Side-chain swaps in a nanobody against a FeoA-like domain

A tyrosine on a strand is the only aromatic residue in the site considered here, a patch of strands, helices and loops on the ferrous iron transporter FeoA-like domain-containing protein. The binder is a nanobody (VHH). All structures and binding effects described here are computed predictions, not laboratory measurements.

Target sequence: MQTLREAKCGQTVTVVKITGEGATKRRIMDMGITKGTQIYIRKVAPLGDPVEVTVRGYELSIRKADAEIILVE

Starting nanobody: QLQLVESGGGLVQPGGSLRLSCEASGFTFRLPIMGWYRQAPGKQRELVAFILVTGYTDYADSVKGRFTISRDNAKNTVYLQMNSLRPEDTAIYYCATNRKLTDDYRGGFKYWGKGTPVTVSS

Predicted complex (target, then binder):
Amino acid sequence: MQTLREAKCGQTVTVVKITGEGATKRRIMDMGITKGTQIYIRKVAPLGDPVEVTVRGYELSIRKADAEIILVE
Amino acid sequence: QLQLVESGGGLVQPGGSLRLSCEASGFTFRLPIMGWYRQAPGKQRELVAFILVTGYTDYADSVKGRFTISRDNAKNTVYLQMNSLRPEDTAIYYCATNRKLTDDYRGGFKYWGKGTPVTVSS
Repeated sequence: MQTLREAKCGQTVTVVKITGEGATKRRIMDMGITKGTQIYIRKVAPLGDPVEVTVRGYELSIRKADAEIILVE
Repeated sequence: QLQLVESGGGLVQPGGSLRLSCEASGFTFRLPIMGWYRQAPGKQRELVAFILVTGYTDYADSVKGRFTISRDNAKNTVYLQMNSLRPEDTAIYYCATNRKLTDDYRGGFKYWGKGTPVTVSS
């Protein structure tokens, strides 16, 4: 089990948990990232920020701080 | 090339209703966010409402309770149902979107339609 930030290009990972709370967790969920969501890692910028992904047929750009609190497997 | 085409604008009496539609084409993925802006003569363009692909919505205070945004994700189409229209709702209404969603999804949009005029006359 790792965070979304550590996932590699070309991997598809499944969300296990969002460890943040409050408004941060709600914002991540509003973007469609919830337990069981499959995320395809399309591109990772040089410093791991942002992580470019595809979720449910749309594209997200996820900043390091958010990627660090999204646990995946 | 992503294109947005609005329709449904027109002339309506105060208290009346209109339904705006905006269809996106030239993009094979679902659009993660779609919204409506408006610009009255001599005013700055303002956000009216937006809707995320997840169904989350938000509205400008001036239209809450009167306007309803909805979308058909399969068609990349967004609607704006405008009820209880007032003369101050007179504006050109623009559909807008982004091709990807960022953590600041309340920011500006990169892709715009040409607009559909709405006139509410007494």

Residues are numbered sequentially along each chain, not by an antibody scheme. Each candidate carries one swap and is compared with the parent sequence, meaning the best design so far. A swap is carried forward only if its candidate ranks higher.

1. What does L52R do in CDR2, where the binder's Leu52 rests against the target's Asp30? The candidate ranks lower than the parent sequence. Arginine might seem a natural partner for aspartate, but no reliable bound arrangement emerges, so there is no evidence that the charges pair.

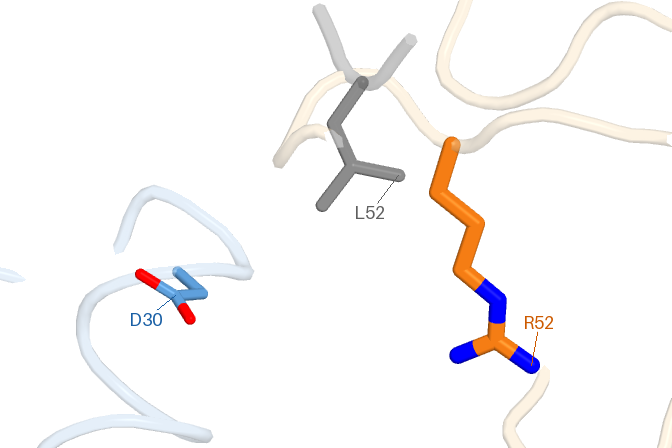
L52R beside the target's Asp30, with the old side chain in gray, the new one in orange and the target in blue. In every panel, a dashed line is a polar contact in that particular model; the text follows the consensus of the predictions, so the two can differ.

2. How does T54A fare? The binder's Thr54, in CDR2, lies against the target's Asp30 and hydrogen-bonds to its backbone. Predicted affinity decreases. The candidate's placement is uncertain, but alanine has no hydroxyl, so losing that hydrogen bond is a plausible cause.

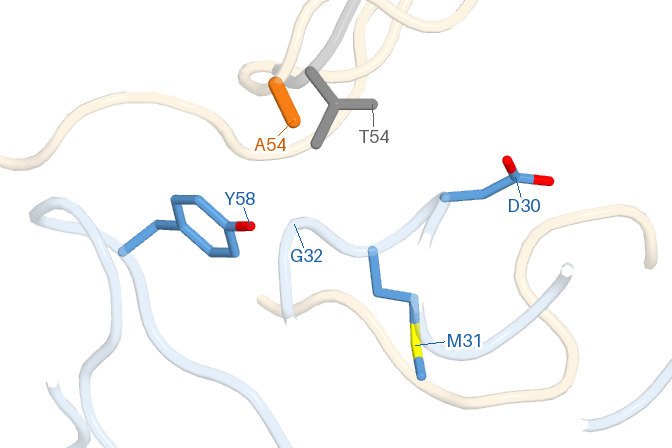
T54A with the target's Asp30, Met31, Gly32 and Tyr58.

3. What about T54Q, which puts a longer polar side chain at the same contact with the target's Asp30? It also scores below the parent sequence, and its contacts cannot be assigned with confidence. Glutamine can form hydrogen bonds, so the two swaps together suggest that threonine's short reach and branched shape matter as well as its polarity.

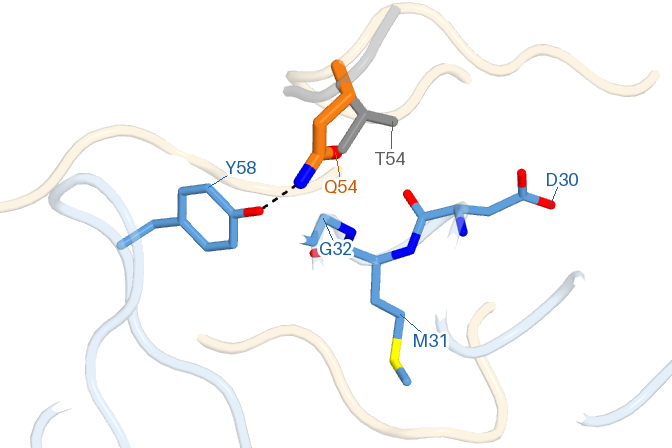
T54Q with the target's Asp30, Met31, Gly32 and Tyr58.

4. What follows from L101N in CDR3? The binder's Leu101 sits against the target's Met31 and Leu60, while its backbone hydrogen-bonds to those of Glu59 and Ser61. The swap is predicted to weaken binding. No dependable pose results, but a small polar amide is probably a poor partner for two nonpolar side chains.

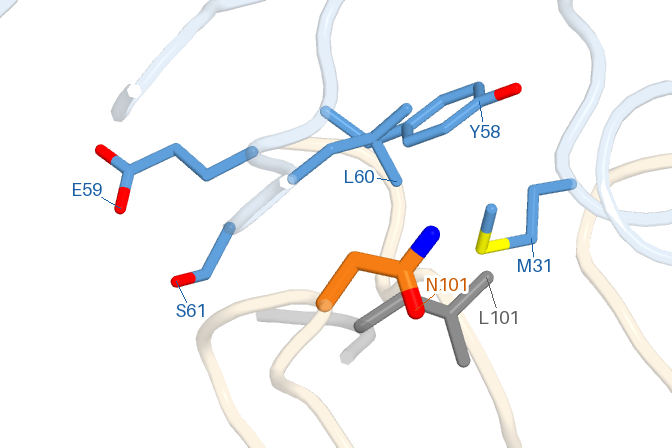
L101N laid onto the parent's pose, with the target's Met31 and Tyr58 through Ser61.

5. How does L101D, a charged replacement for the same leucine, suit the target's Met31 and Leu60? This candidate is inferior by the score, and its position on the target is unresolved. Burying a carboxylate means stripping away its water, so the likely lesson is again that this spot prefers a hydrophobic group.

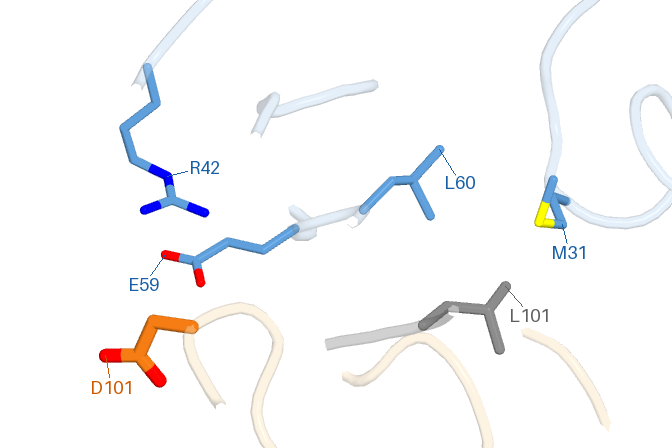
L101D laid onto the parent's pose, with the target's Met31, Arg42, Glu59 and Leu60.

6. What is the effect of Y105Q, at a CDR3 tyrosine that leans on the target's Met31? Predicted affinity falls. The modelled complex is too uncertain to show what glutamine touches. Aromatic rings pair well with methionine, and a flexible amide presumably cannot supply the same broad face.

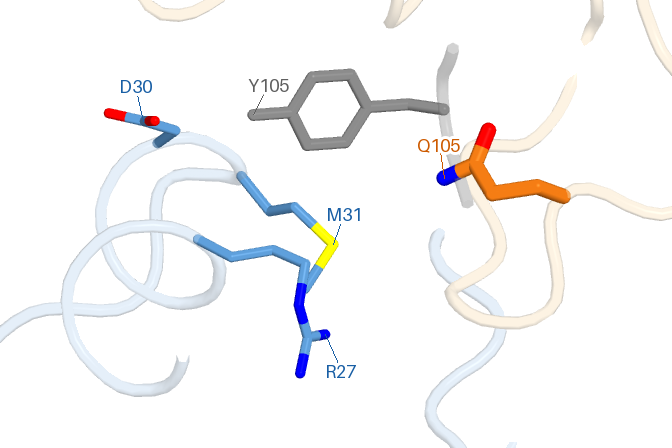
Y105Q laid onto the parent's pose, near the target's Arg27, Asp30 and Met31.

7. Where does P32L rank, given that the binder's Pro32, in CDR1, lies against the target's Tyr58? It ranks below the parent sequence and yields no trustworthy pose. Proline both restrains a loop and offers a compact ring to an aromatic neighbor, and leucine may give up either advantage.

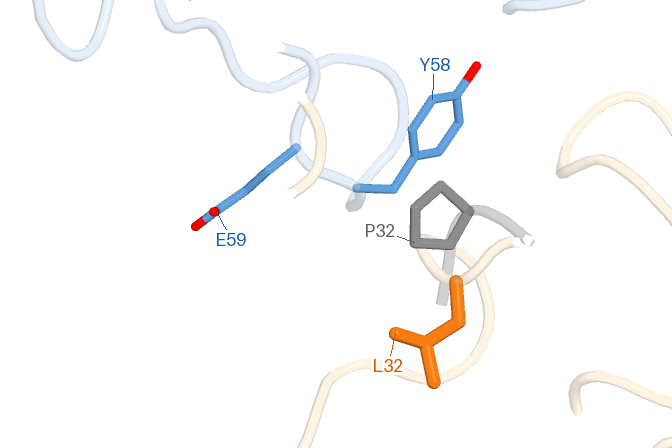
P32L laid onto the parent's pose, beside the target's Tyr58 and Glu59.

8. And P32V, which sets a residue nearer proline's size beside the target's Tyr58? This too is predicted to weaken binding, with the geometry again in doubt. Since both hydrophobic replacements fall short, proline's ring or backbone restraint seems more important than size alone.

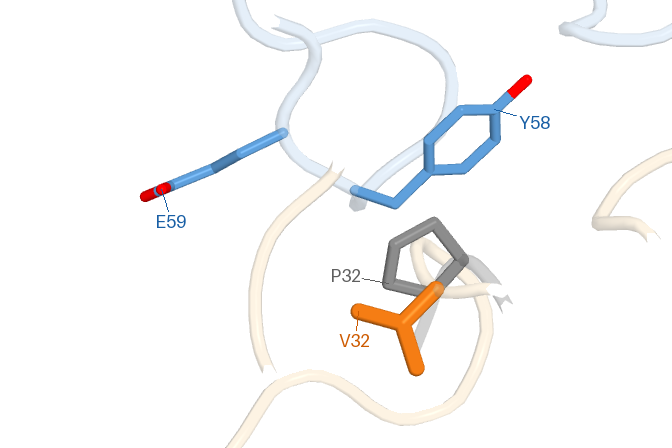
P32V laid onto the parent's pose, beside the target's Tyr58 and Glu59.

9. What happens with F29M, at a CDR1 phenylalanine that only grazes the target's Gly57? Predicted affinity increases, and the candidate becomes the parent sequence. Met29 settles against the target's Tyr58 and Glu59. Its flexible, unbranched chain probably reaches a stretch of strand that the rigid ring cannot.

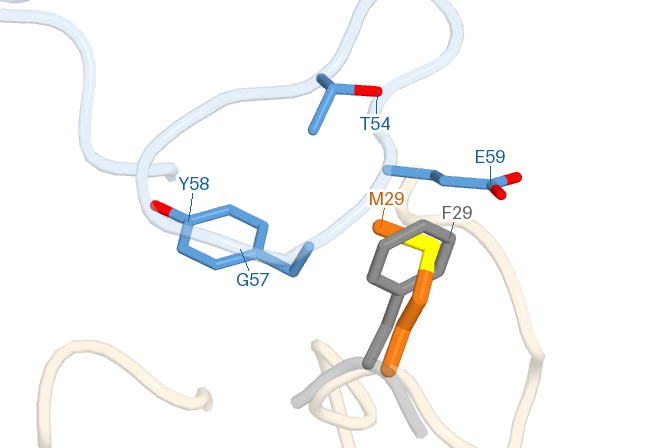
F29M with the target's Thr54, Gly57, Tyr58 and Glu59.

10. Does G108A matter, at a CDR3 glycine with no lasting contact with the target? The candidate scores above the parent sequence, so Ala108 is kept alongside Met29. Alanine makes no stable contact either, which leaves the gain unexplained by the interface. One possibility is that it limits the loop's flexibility.

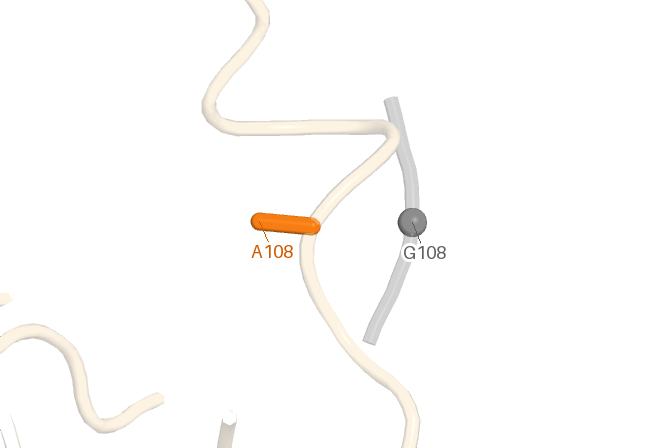
G108A, with the old binder laid onto the new pose and no target residue near enough to draw.

11. How does the isomer swap L101I affect the CDR3 contact with the target's Met31 and Leu60? The candidate ranks lower. Ile101 keeps the backbone hydrogen bonds to the target's Glu59 and Ser61 and still meets Leu60, but it no longer lies against Met31. Branching closer to the backbone apparently keeps it from spanning both nonpolar partners.

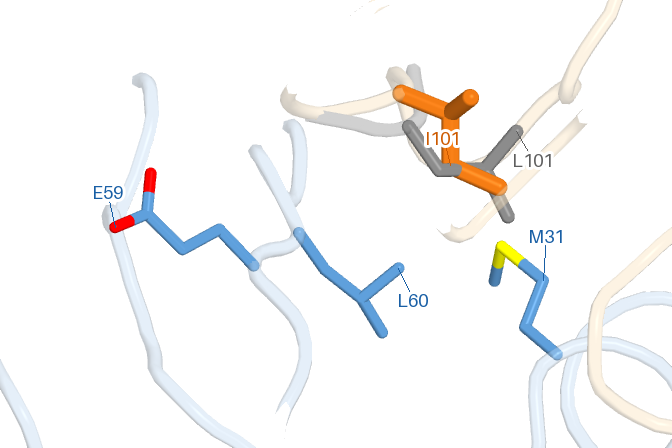
L101I with the target's Met31, Glu59 and Leu60.

12. What comes of R99Y, where the binder's Arg99, in CDR3, only brushes the target's Glu59? Predicted affinity decreases sharply. Tyr99 has the same marginal contact, so direct contacts do not account for so large a drop. Arginine may support the loop's shape or offer a longer-range attraction to the glutamate.

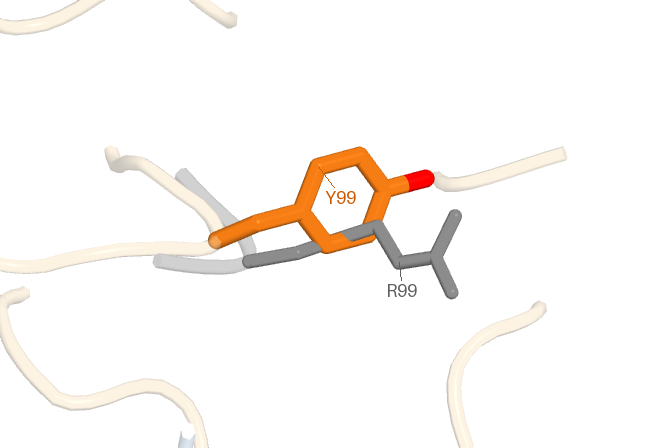
R99Y, with no target residue near enough to draw.

13. What does V53Y change in CDR2, where the binder's Val53 touches the target's Tyr58? The candidate ranks far higher and becomes the parent sequence. Tyr53 keeps that partner, and the binder's Arg30 now lies against the target's Gly57 and Tyr58. The larger aromatic surface probably covers the target's tyrosine better and may help CDR1 settle beside it.

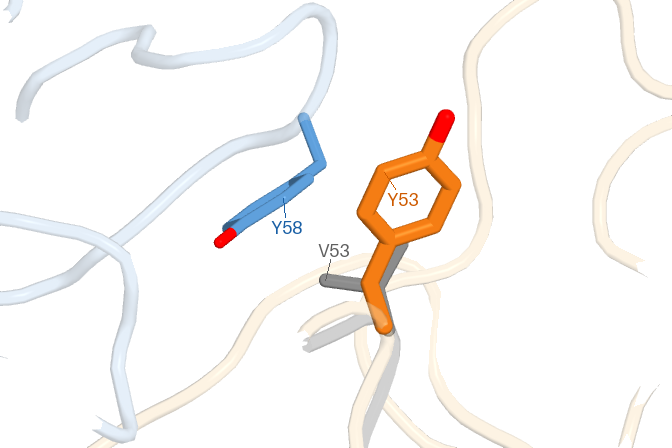
V53Y beside the target's Tyr58.

14. How does K100N compare? The binder's Lys100, in CDR3, forms a salt bridge with the target's Glu52 and runs along Glu59, Leu60 and Ser61. The swap is predicted to weaken binding. Asn100 only skims those residues and the target's Arg42, probably because it lacks lysine's length and charge. The binder's Tyr53 and Thr54 gain contacts with the target's Met31, but its Met29 leaves Tyr58, its Leu52 leaves Asp30, and its Arg30 loses a backbone hydrogen bond to Gly57.

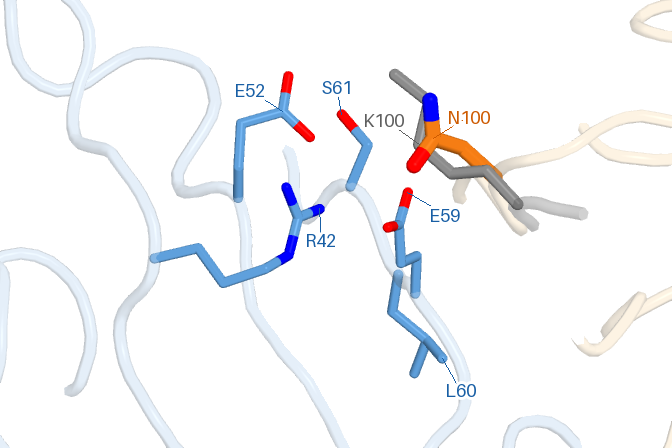
K100N with the target's Arg42, Glu52, Glu59, Leu60 and Ser61.

15. What does L101I do now that the binder carries Tyr53, with Leu101 still bridging the target's Met31 and Leu60? It scores below this parent sequence too. Isoleucine again holds the backbone pairing and Leu60 while giving up Met31, which supports the inference that leucine's shape matters here.

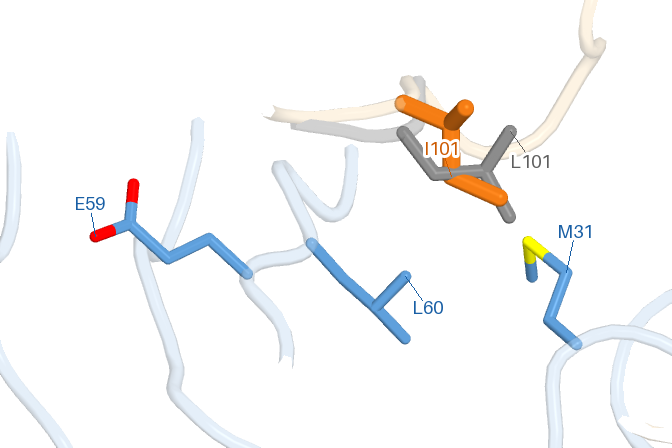
L101I with the target's Met31, Glu59 and Leu60.

16. How does L52R fare in the present parent sequence, whose Leu52 still rests on the target's Asp30? Predicted affinity drops steeply. Arg52 makes only glancing contact with the target's Arg27, Asp30 and Met31, and the binder's Tyr105 comes away from Met31. No salt bridge forms, and the long cationic chain may be hard to accommodate near Arg27.

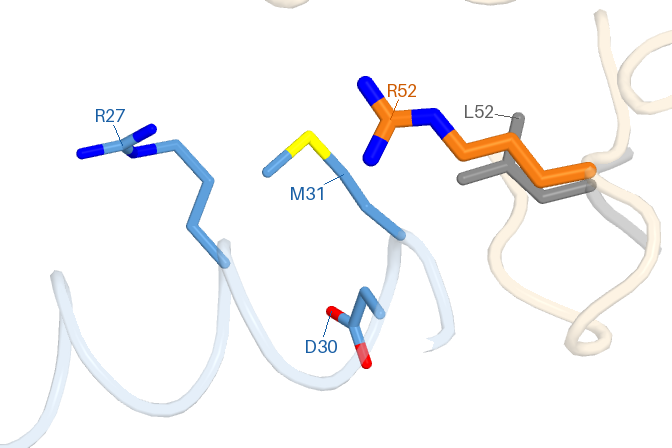
L52R with the target's Arg27, Asp30 and Met31.

17. What results from T102Y, at a CDR3 threonine in faint contact with the target's Met31 and Ser61? The candidate is inferior by the score. Tyr102 does lie against Ser61, and the binder's Leu52, Leu101 and Asp103 gain contacts with the target's Met31, Tyr58 and Arg27, respectively. In CDR1, however, Met29 and Arg30 both lose the target's Tyr58, and Arg30 loses its backbone hydrogen bond to Gly57. The bulky ring may shift the binder at CDR1's expense.

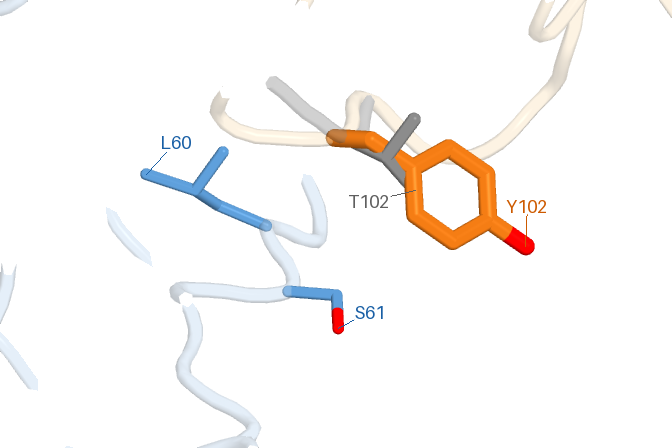
T102Y beside the target's Leu60 and Ser61.

18. What is the effect of D103S? The binder's Asp103, in CDR3, touches the target's Arg63 and sits near its Asp66, another negative charge. The swap is predicted to strengthen binding and is kept. Ser103 hydrogen-bonds to the target's Asp66 and the backbone of Arg63, while its own backbone bonds to Arg27 and the backbone of Ser61. It also nestles against the target's Met31, Ile62 and Asp66. Elsewhere, the binder's Leu52 gains Met31, and its Thr102 gains Ser61 and Arg63. A small, neutral hydroxyl group probably relieves the repulsion and lets the loop sit closer.

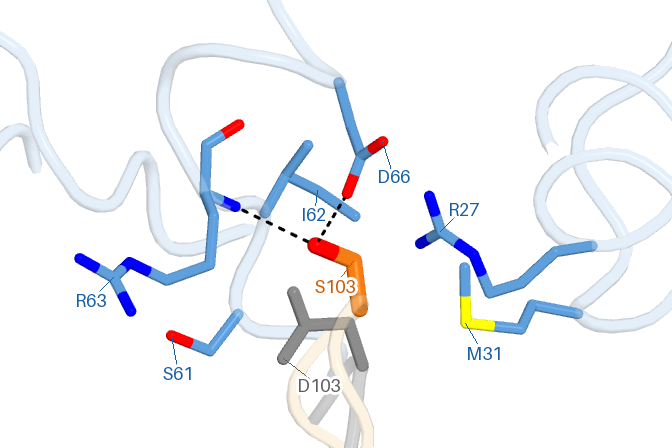
D103S with the target's Arg27, Met31, Ser61, Ile62, Arg63 and Asp66.

The best design overall combines F29M, V53Y, D103S and G108A. It ranks far above the starting nanobody, and its interface is predicted with confidence.

Final nanobody: QLQLVESGGGLVQPGGSLRLSCEASGFTMRLPIMGWYRQAPGKQRELVAFILYTGYTDYADSVKGRFTISRDNAKNTVYLQMNSLRPEDTAIYYCATNRKLTSDYRGAFKYWGKGTPVTVSS

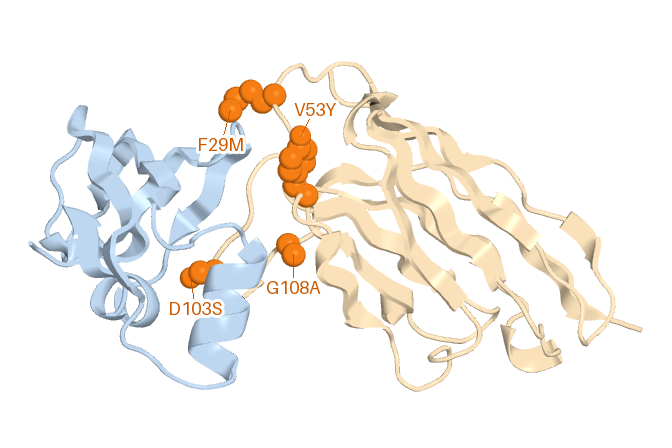
The whole final complex, with the target in pale blue, the binder in pale orange and the side chains that differ from the start as orange spheres.

Around the target's Tyr58, the predictions favor a close-fitting cluster from CDR1 and CDR2: a flexible methionine at binder position 29, proline at 32 and an aromatic tyrosine at 53. The binder's Arg30 joins them and hydrogen-bonds to the backbone of the target's Arg56 and Gly57. At the target's helical Asp30 and Met31, they favor leucine at binder position 52 and a short, hydrogen-bonding threonine at 54, with the binder's Tyr56 also covering Asp30.

In CDR3, they favor backbone pairing with the target's Glu59 and Ser61, supported by lysine at 100 for the target's Glu52, leucine at 101 for Met31 and Leu60, and a small neutral serine at 103 beside Asp66. The binder's Asp104 adds a salt bridge to the target's Arg63, although its Arg106 brings a like charge near that residue, and neither position is varied here. Tyrosine is preferred to glutamine at binder position 105 and ends up against the target's Arg27. The binder's Arg99 and Ala108 are favored despite little or no direct contact.

In the binder, the predictions argue against arginine at 52, leucine or valine at 32, alanine or glutamine at 54, tyrosine at 99 or 102, a short neutral residue at 100, polar residues or isoleucine at 101, and a negative charge at 103 next to the target's Asp66.